The site on this winged helix-turn-helix domain-containing protein from Eubacteriales poses a problem of mixed chemistry. Its helices expose aliphatic and aromatic side chains among serines and lysines, so a partner has to cover greasy surface without stranding the polar groups beside it.

The target sequence is: MLNNNDYIILSSVRDKDNNLGLCKARGMTIDSLVDKSKLSTSTVRRSIKKLLDREFIDYGVRQINKNTFYVTEKGLMELKSVSKIIKIKGDNL

The starting design, a 91-residue minibinder, is: SNGGGFLYIAFNEYEDKIAGYKGKAAKLLKDFLKEGKEIVSKLPDSKKALRKLKKKVSKVEKKVRKNSKSKLLKKVAKKLLKAVKAVLKAQ

Computed backbone of the complex, before any changes:
């Protein structure tokens, strides 16, 4: 099961334009994810491993000896599923 | 306890929904969403941080309701308040 940090990282695999991190050619680096999420490098790397293992993200095109990552269709479906969960809980209050 | 992570995802979703909106109410919501993501990222399980978020979003919701003619912006403000309340209650 994913924890808070894993969901924060999964949601952060995009830049502000929402078009980066959604395909292999426009992946995000770990440094960019650290800057965006404000989580430590070790936390980001740990979450990346979990997200890769679950196929919610995958490797993108490398940037000068740096791996990049993008959100897969499976990862997008997980984000949508979580969004539905929080809306249902909010409506029940 | 995944409530902080769920809020972060919801904040990104609502940020996307209002990205094309301009004006005072949109700015209030965008500023709250930016600050809210930072708070949740740093302190995802803190009741104190969630109570702070609840106070902030309550003020923003009142201002948006009074100052905007946009049904979408008013709905987003109300749903953000409900989401923060739901996560706080579950903590």
């Amino acid at each position: 099961m994913l924890n808070n940090n894993d969901y924060i990282i999964l949601s952060s695999v995009r830049d502000k334009d929402n078009n980066l991190g959604l395909c292999k050619a426009r992946g995000m680096t770990i440094d960019s994810l650290v800057d965006k999420s404000k989580l430590s490098t070790s936390t980001v790397r740990r979450s990346i491993k979990k997200l890769l293992d679950r196929e919610f993200i995958d490797y993108g095109v490398r940037q000068i000896n740096k791996n990049t990552f993008y959100v897969t269709e499976k990862g997008l479906m997980e984000l949508k599923s979580v969004s539905k969960i929080i809306k249902i809980k909010g409506d029940n209050l | 306890s995944n409530g902080g992570g769920f809020l972060y995802i919801a904040f990104n979703e609502y940020e996307d929904k209002i990205a094309g909106y301009k004006g005072k109410a949109a700015k209030l919501l965008k500023d709250f969403l930016k600050e809210g993501k930072e708070i949740v990222s740093k302190l995802p399980d803190s009741k104190k941080a969630l109570r702070k978020l609840k106070k902030k979003v309550s003020k923003v919701e009142k201002k948006v309701r009074k100052n905007s003619k946009s049904k979408l912006l008013k709905k987003v403000a109300k749903k953000l308040l409900k989401a923060v309340k739901a996560v706080l209650k579950a903590q």

Every structure here is computed, and every verdict on binding rests on a prediction rather than a measurement. In the starting model, the binder's first helix lays F6, Y8 and I9 against the target's Y7, I8, L79, V82 and their neighbours. Its second helix reaches target S37, and its fourth meets the target's C-terminal stretch. Each candidate makes one substitution in the incumbent, the best design so far.

Per the model, G to P at position 4 probably leaves recognition of the target intact. The glycine backbone, at the start of the binder's first helix, hydrogen-bonds to target N4, whereas proline rests against that residue. Proline often suits the first turn of a helix, and the exchange seems even, so the starting design remains the incumbent.

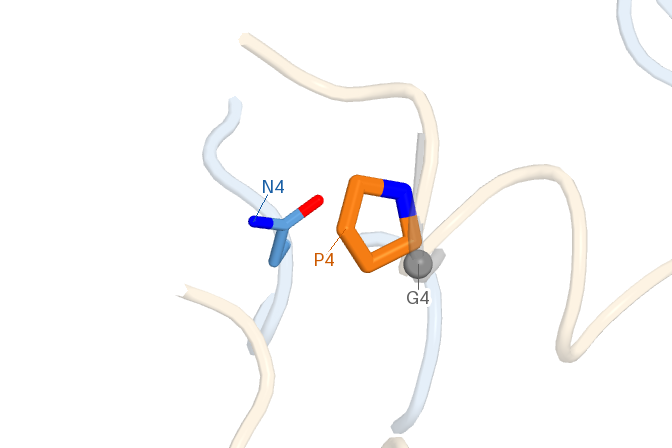
G to P at position 4 beside target N4, with the old side chain gray, the new one orange and target residues blue. In every panel, a dashed line is a polar contact in that particular model; the text follows the consensus of the predictions, so the two can differ.

The predicted affinity of the candidate with S to M at position 41 comes out far behind the incumbent's. The serine, in the second helix, hydrogen-bonds to the backbone of target S37. Methionine's side chain cannot donate such a bond, which may matter, but the complex cannot be modelled reliably enough to say.

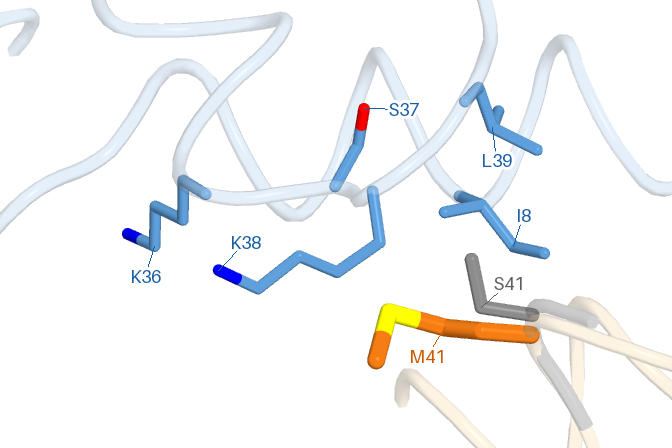
S to M at position 41, with target I8 and K36 through L39.

Binding-wise, V to A at position 40 is predicted to be severely impaired. The binder's valine only grazes target I8, and the alanine candidate has no dependable placement. So faint a contact does not explain the loss; perhaps the valine supports the binder's own fold.

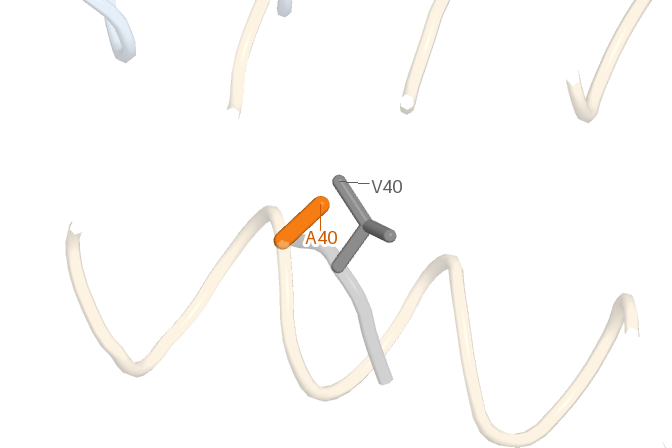
V to A at position 40, with no target residue near enough to draw.

According to the model, G to Y at position 5 probably does great harm to recognition. This first-helix glycine hydrogen-bonds through its backbone to target N4, and with tyrosine no convincing complex emerges. I suspect the chains approach too closely here to admit a ring.

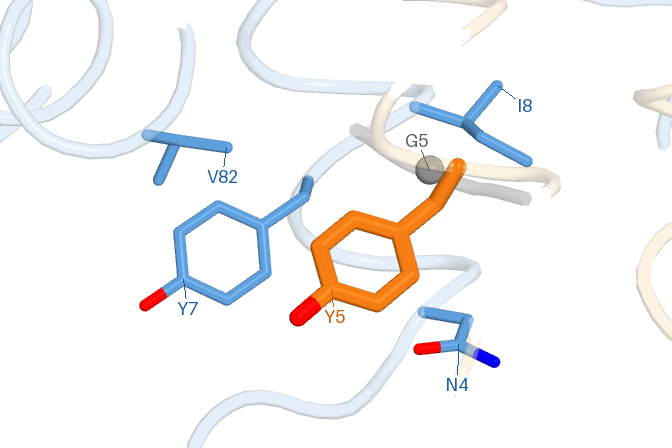
G to Y at position 5, with target N4, Y7, I8 and V82.

Set against the incumbent, Y to F at position 8 falls far behind in computed affinity. The binder's tyrosine lies against target I8 and S11 and hydrogen-bonds to S12. Phenylalanine keeps the ring yet yields no trustworthy arrangement, which points to the missing hydroxyl.

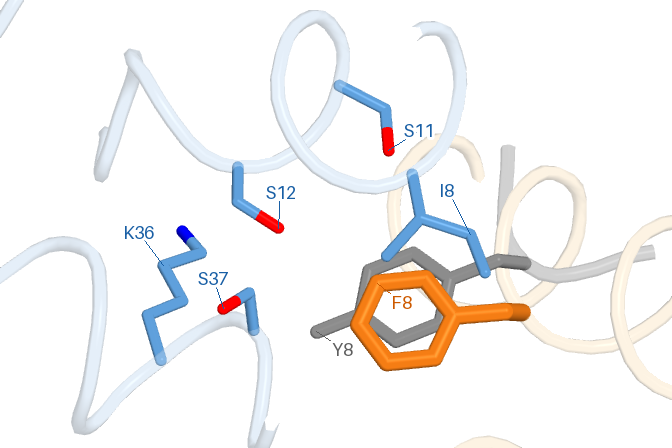
Y to F at position 8, with target I8, S11, S12, K36 and S37.

Predicted binding is badly impaired by G to W at position 5. Where glycine allows the binder's backbone to bond to target N4, tryptophan leaves the docking uncertain. It echoes the tyrosine result and supports crowding as the cause, although small side chains remain untested.

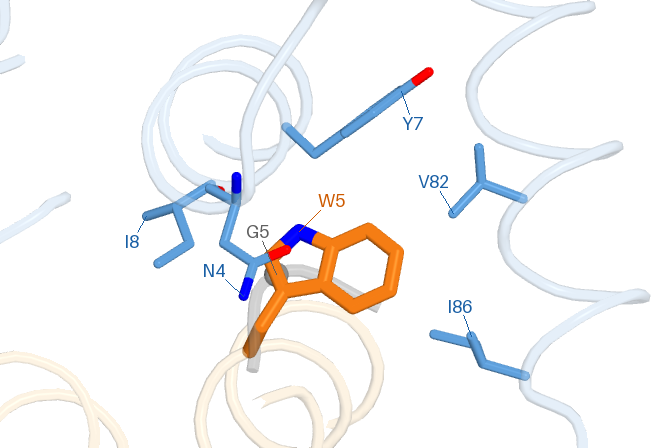
G to W at position 5, with target N4, Y7, I8, V82 and I86.

Per the model, S to R at position 41 probably preserves recognition at about the same level. Serine's bond to the target S37 backbone gives way to one with the K38 backbone, and the arginine lies along target I8 and K38. Binder E38 gains a salt bridge to target K38, while binder F6 loses target I85 and binder Y8 loses its bond to S12. Gains and losses appear to cancel, and serine stays.

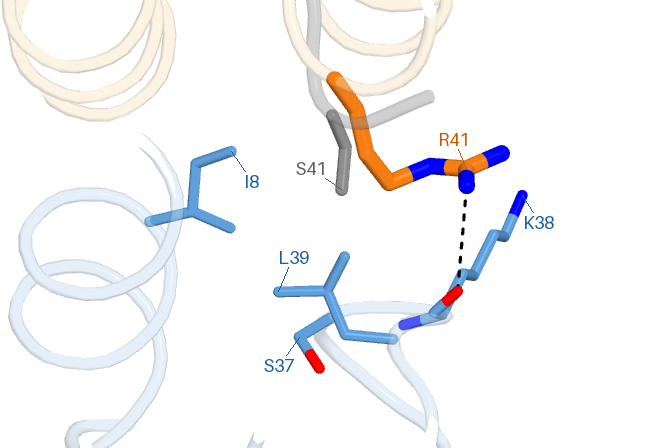
S to R at position 41, with target I8, S37, K38 and L39.

With S to N at position 41, modelled affinity comes out far behind the incumbent's. No credible complex forms to show a replacement for serine's bond to target S37. Asparagine can donate hydrogen bonds, so polarity alone is evidently insufficient. Serine and arginine may each reach the target backbone in a way that asparagine cannot.

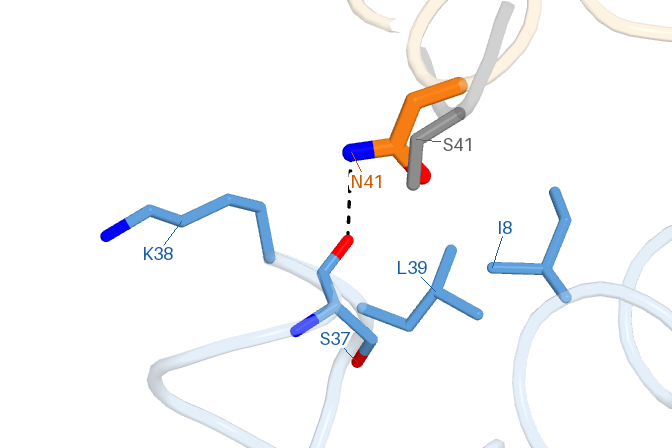
S to N at position 41, with target I8, S37, K38 and L39.

In binding terms, E to V at position 13 is expected to be heavily impaired. This first-helix glutamate hydrogen-bonds to target S83 and forms a salt bridge with K87. Valine can do neither and is a poorer helix former, either of which could explain why the model finds no firm placement.

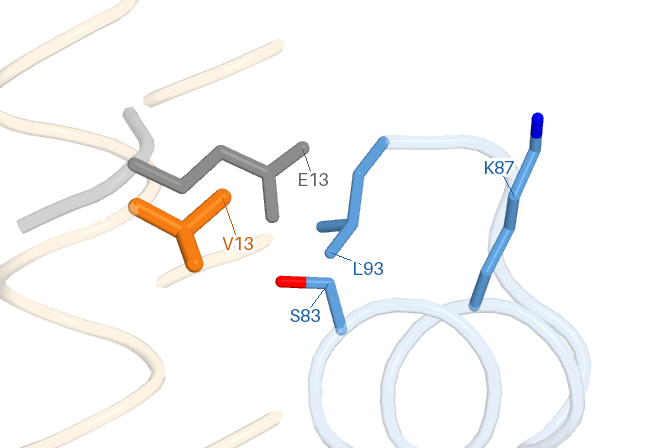
E to V at position 13, with target S83, K87 and L93.

The model suggests that Y to L at position 8 sharply impairs recognition. Leucine offers neither the ring that covers target I8 and S11 nor the hydroxyl that reaches S12, and its complex is unresolved. Taken with phenylalanine, this argues that hydrophobic bulk alone does not satisfy the position.

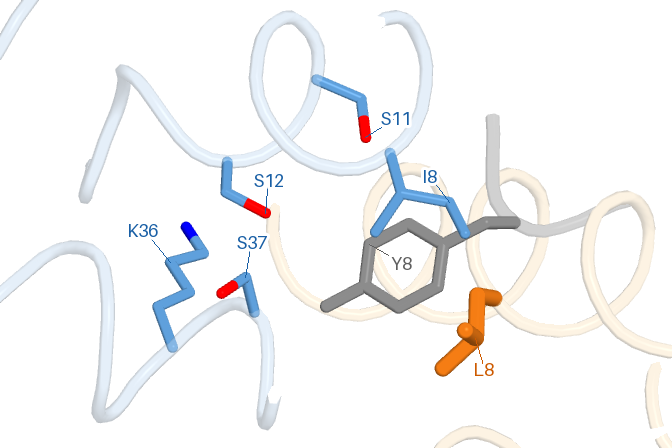
Y to L at position 8, with target I8, S11, S12, K36 and S37.

The predicted affinity of the candidate with A to M at position 83 comes out far ahead. Alanine, on the fourth helix, scarcely reaches target I86, whereas methionine settles against both I86 and K87. Binder Y14 also comes to rest on target K87, though binder N2 loses its bond to the target L2 backbone. The flexible, nonpolar side chain plausibly fills a gap beside the isoleucine and the lysine's aliphatic stem. This becomes the incumbent.

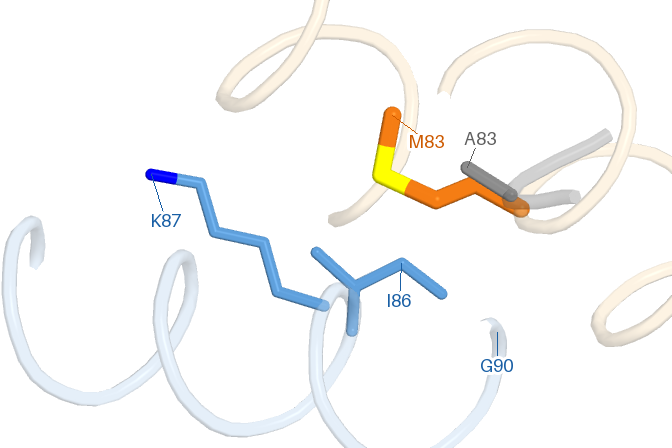
A to M at position 83, with target I86, K87 and G90.

Binding-wise, K to N at position 79 is predicted to be impaired. The fourth-helix lysine forms a salt bridge with target D91, which the shorter, neutral asparagine hardly reaches. Binder Y14 also slips off target K87. Both losses probably count, and the lysine is kept.

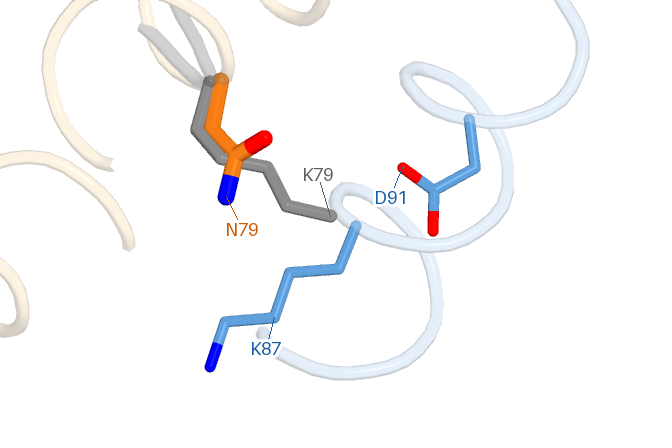
K to N at position 79, with target K87 and D91.

Per the model, I to V at position 9 probably enhances recognition. The binder's valine sits against the same target residues as isoleucine, Y7, L79 and V82, while binder N2 loses touch with target Y7. These contacts do not explain the gain, though a slightly smaller branched side chain may seat more comfortably. The valine joins M83 in the new incumbent.

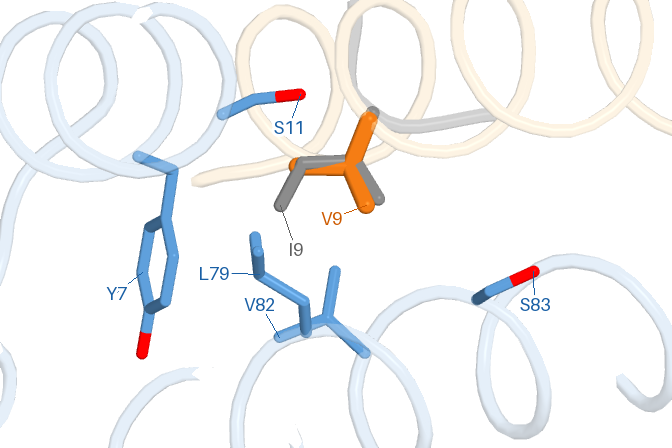
I to V at position 9, with target Y7, S11, L79, V82 and S83.

Against that incumbent, A to G at position 86 comes out behind in computed affinity. The fourth-helix alanine nestles against target K89 and L93, which glycine merely brushes. The binder's own K89 picks up target L93, apparently too little to make up for the lost methyl group and a probably floppier helix.

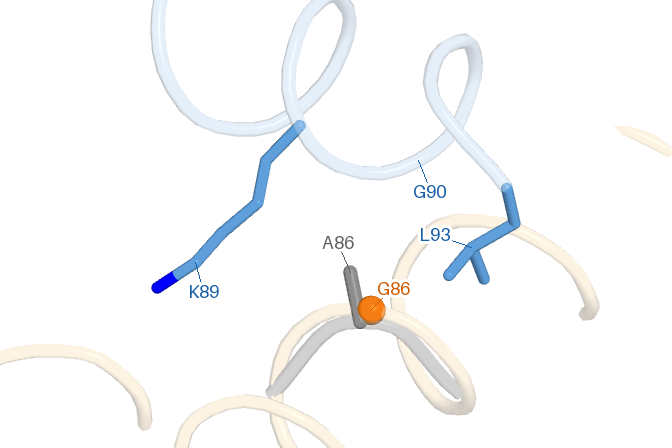
A to G at position 86, with target K89, G90 and L93.

Predicted binding is greatly impaired by K to R at position 79. Arginine retains the salt bridge to target D91 and also lies against that residue. Around it, however, binder Y14 and M83 both lose target K87, and binder K82 shifts from target G90 to I88. As with asparagine, the neighbouring packing suffers, so I infer that lysine's fit matters and that charge is not enough.

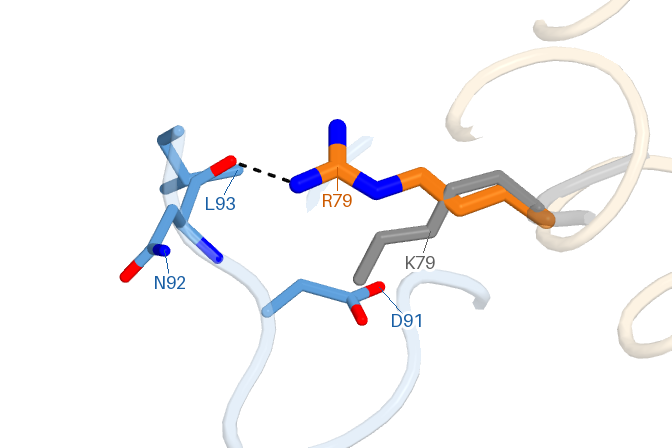
K to R at position 79, with target D91, N92 and L93.

According to the model, A to Y at position 86 probably strengthens recognition. Tyrosine keeps alanine's contacts with target K89 and L93 and extends to target I86, which binder V87 gives up. Binder K79 now rests against target D91, and binder K82 gains a salt bridge to it. Together with the glycine result, this suggests that the spot rewards more covering surface. The candidate becomes the incumbent.

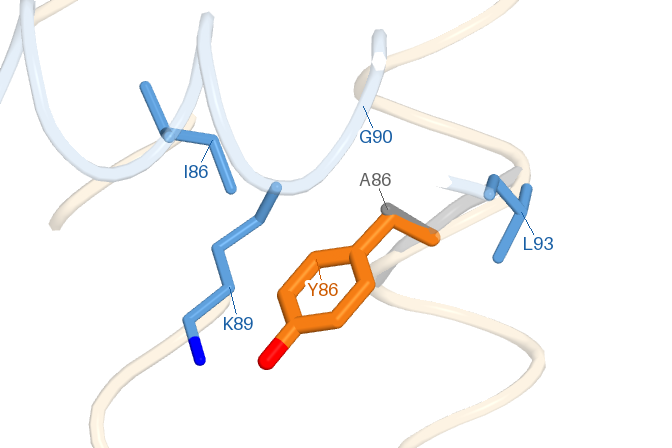
A to Y at position 86, with target I86, K89, G90 and L93.

The modelled affinity of the candidate with A to L at position 19 comes out even. Alanine, in the first helix, has no lasting partner, whereas leucine touches target D17. Binder D16 and E38 also pick up target K16 and K38, respectively. A hydrophobic group against an exposed aspartate presumably earns little, and the substitution is not carried forward.

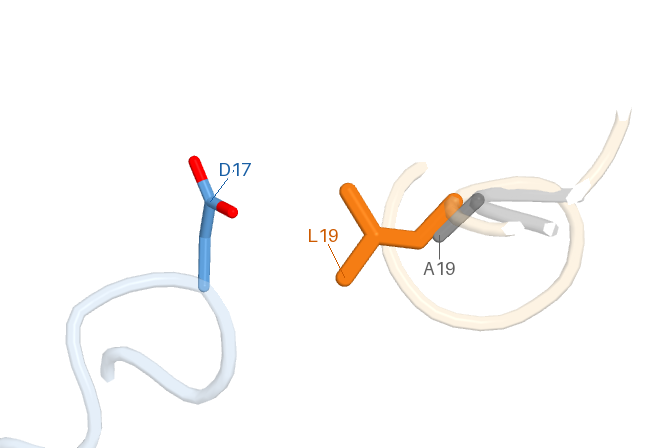
A to L at position 19, with target D17.

The best design overall combines A to M at position 83, I to V at position 9 and A to Y at position 86. It has a confidently modelled interface and is predicted to bind far better than the start.

Its sequence is: SNGGGFLYVAFNEYEDKIAGYKGKAAKLLKDFLKEGKEIVSKLPDSKKALRKLKKKVSKVEKKVRKNSKSKLLKKVAKKLLKMVKYVLKAQ

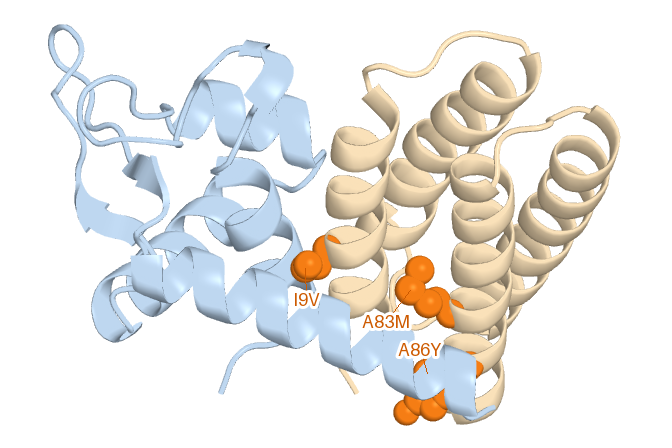
The final complex, with the target pale blue, the binder pale orange and the side chains that differ from the start as orange spheres.

The predictions favor a close-fitting first helix, with glycine at binder position 5 beside target N4, and F6 and a compact valine at 9 over the hydrophobic patch around target Y7 and V82. Its polar anchors are a tyrosine at 8, hydroxyl included, for target S12, and a glutamate at 13 for target S83 and K87. On the second helix, they favor keeping valine at 40, with serine or arginine at 41 to bond to the target backbone. On the fourth, they favor larger side chains, methionine at 83 and tyrosine at 86, covering target I86, K87, K89 and L93, with lysines at 79 and 82 facing target D91.

The computed outcomes argue against aromatic rings at binder position 5, nonpolar replacements at 8 or 13, trimming 40 or 86, and methionine or asparagine at 41. They also warn against trusting a substitution because it looks conservative, since even arginine for lysine at 79 carries a large predicted cost.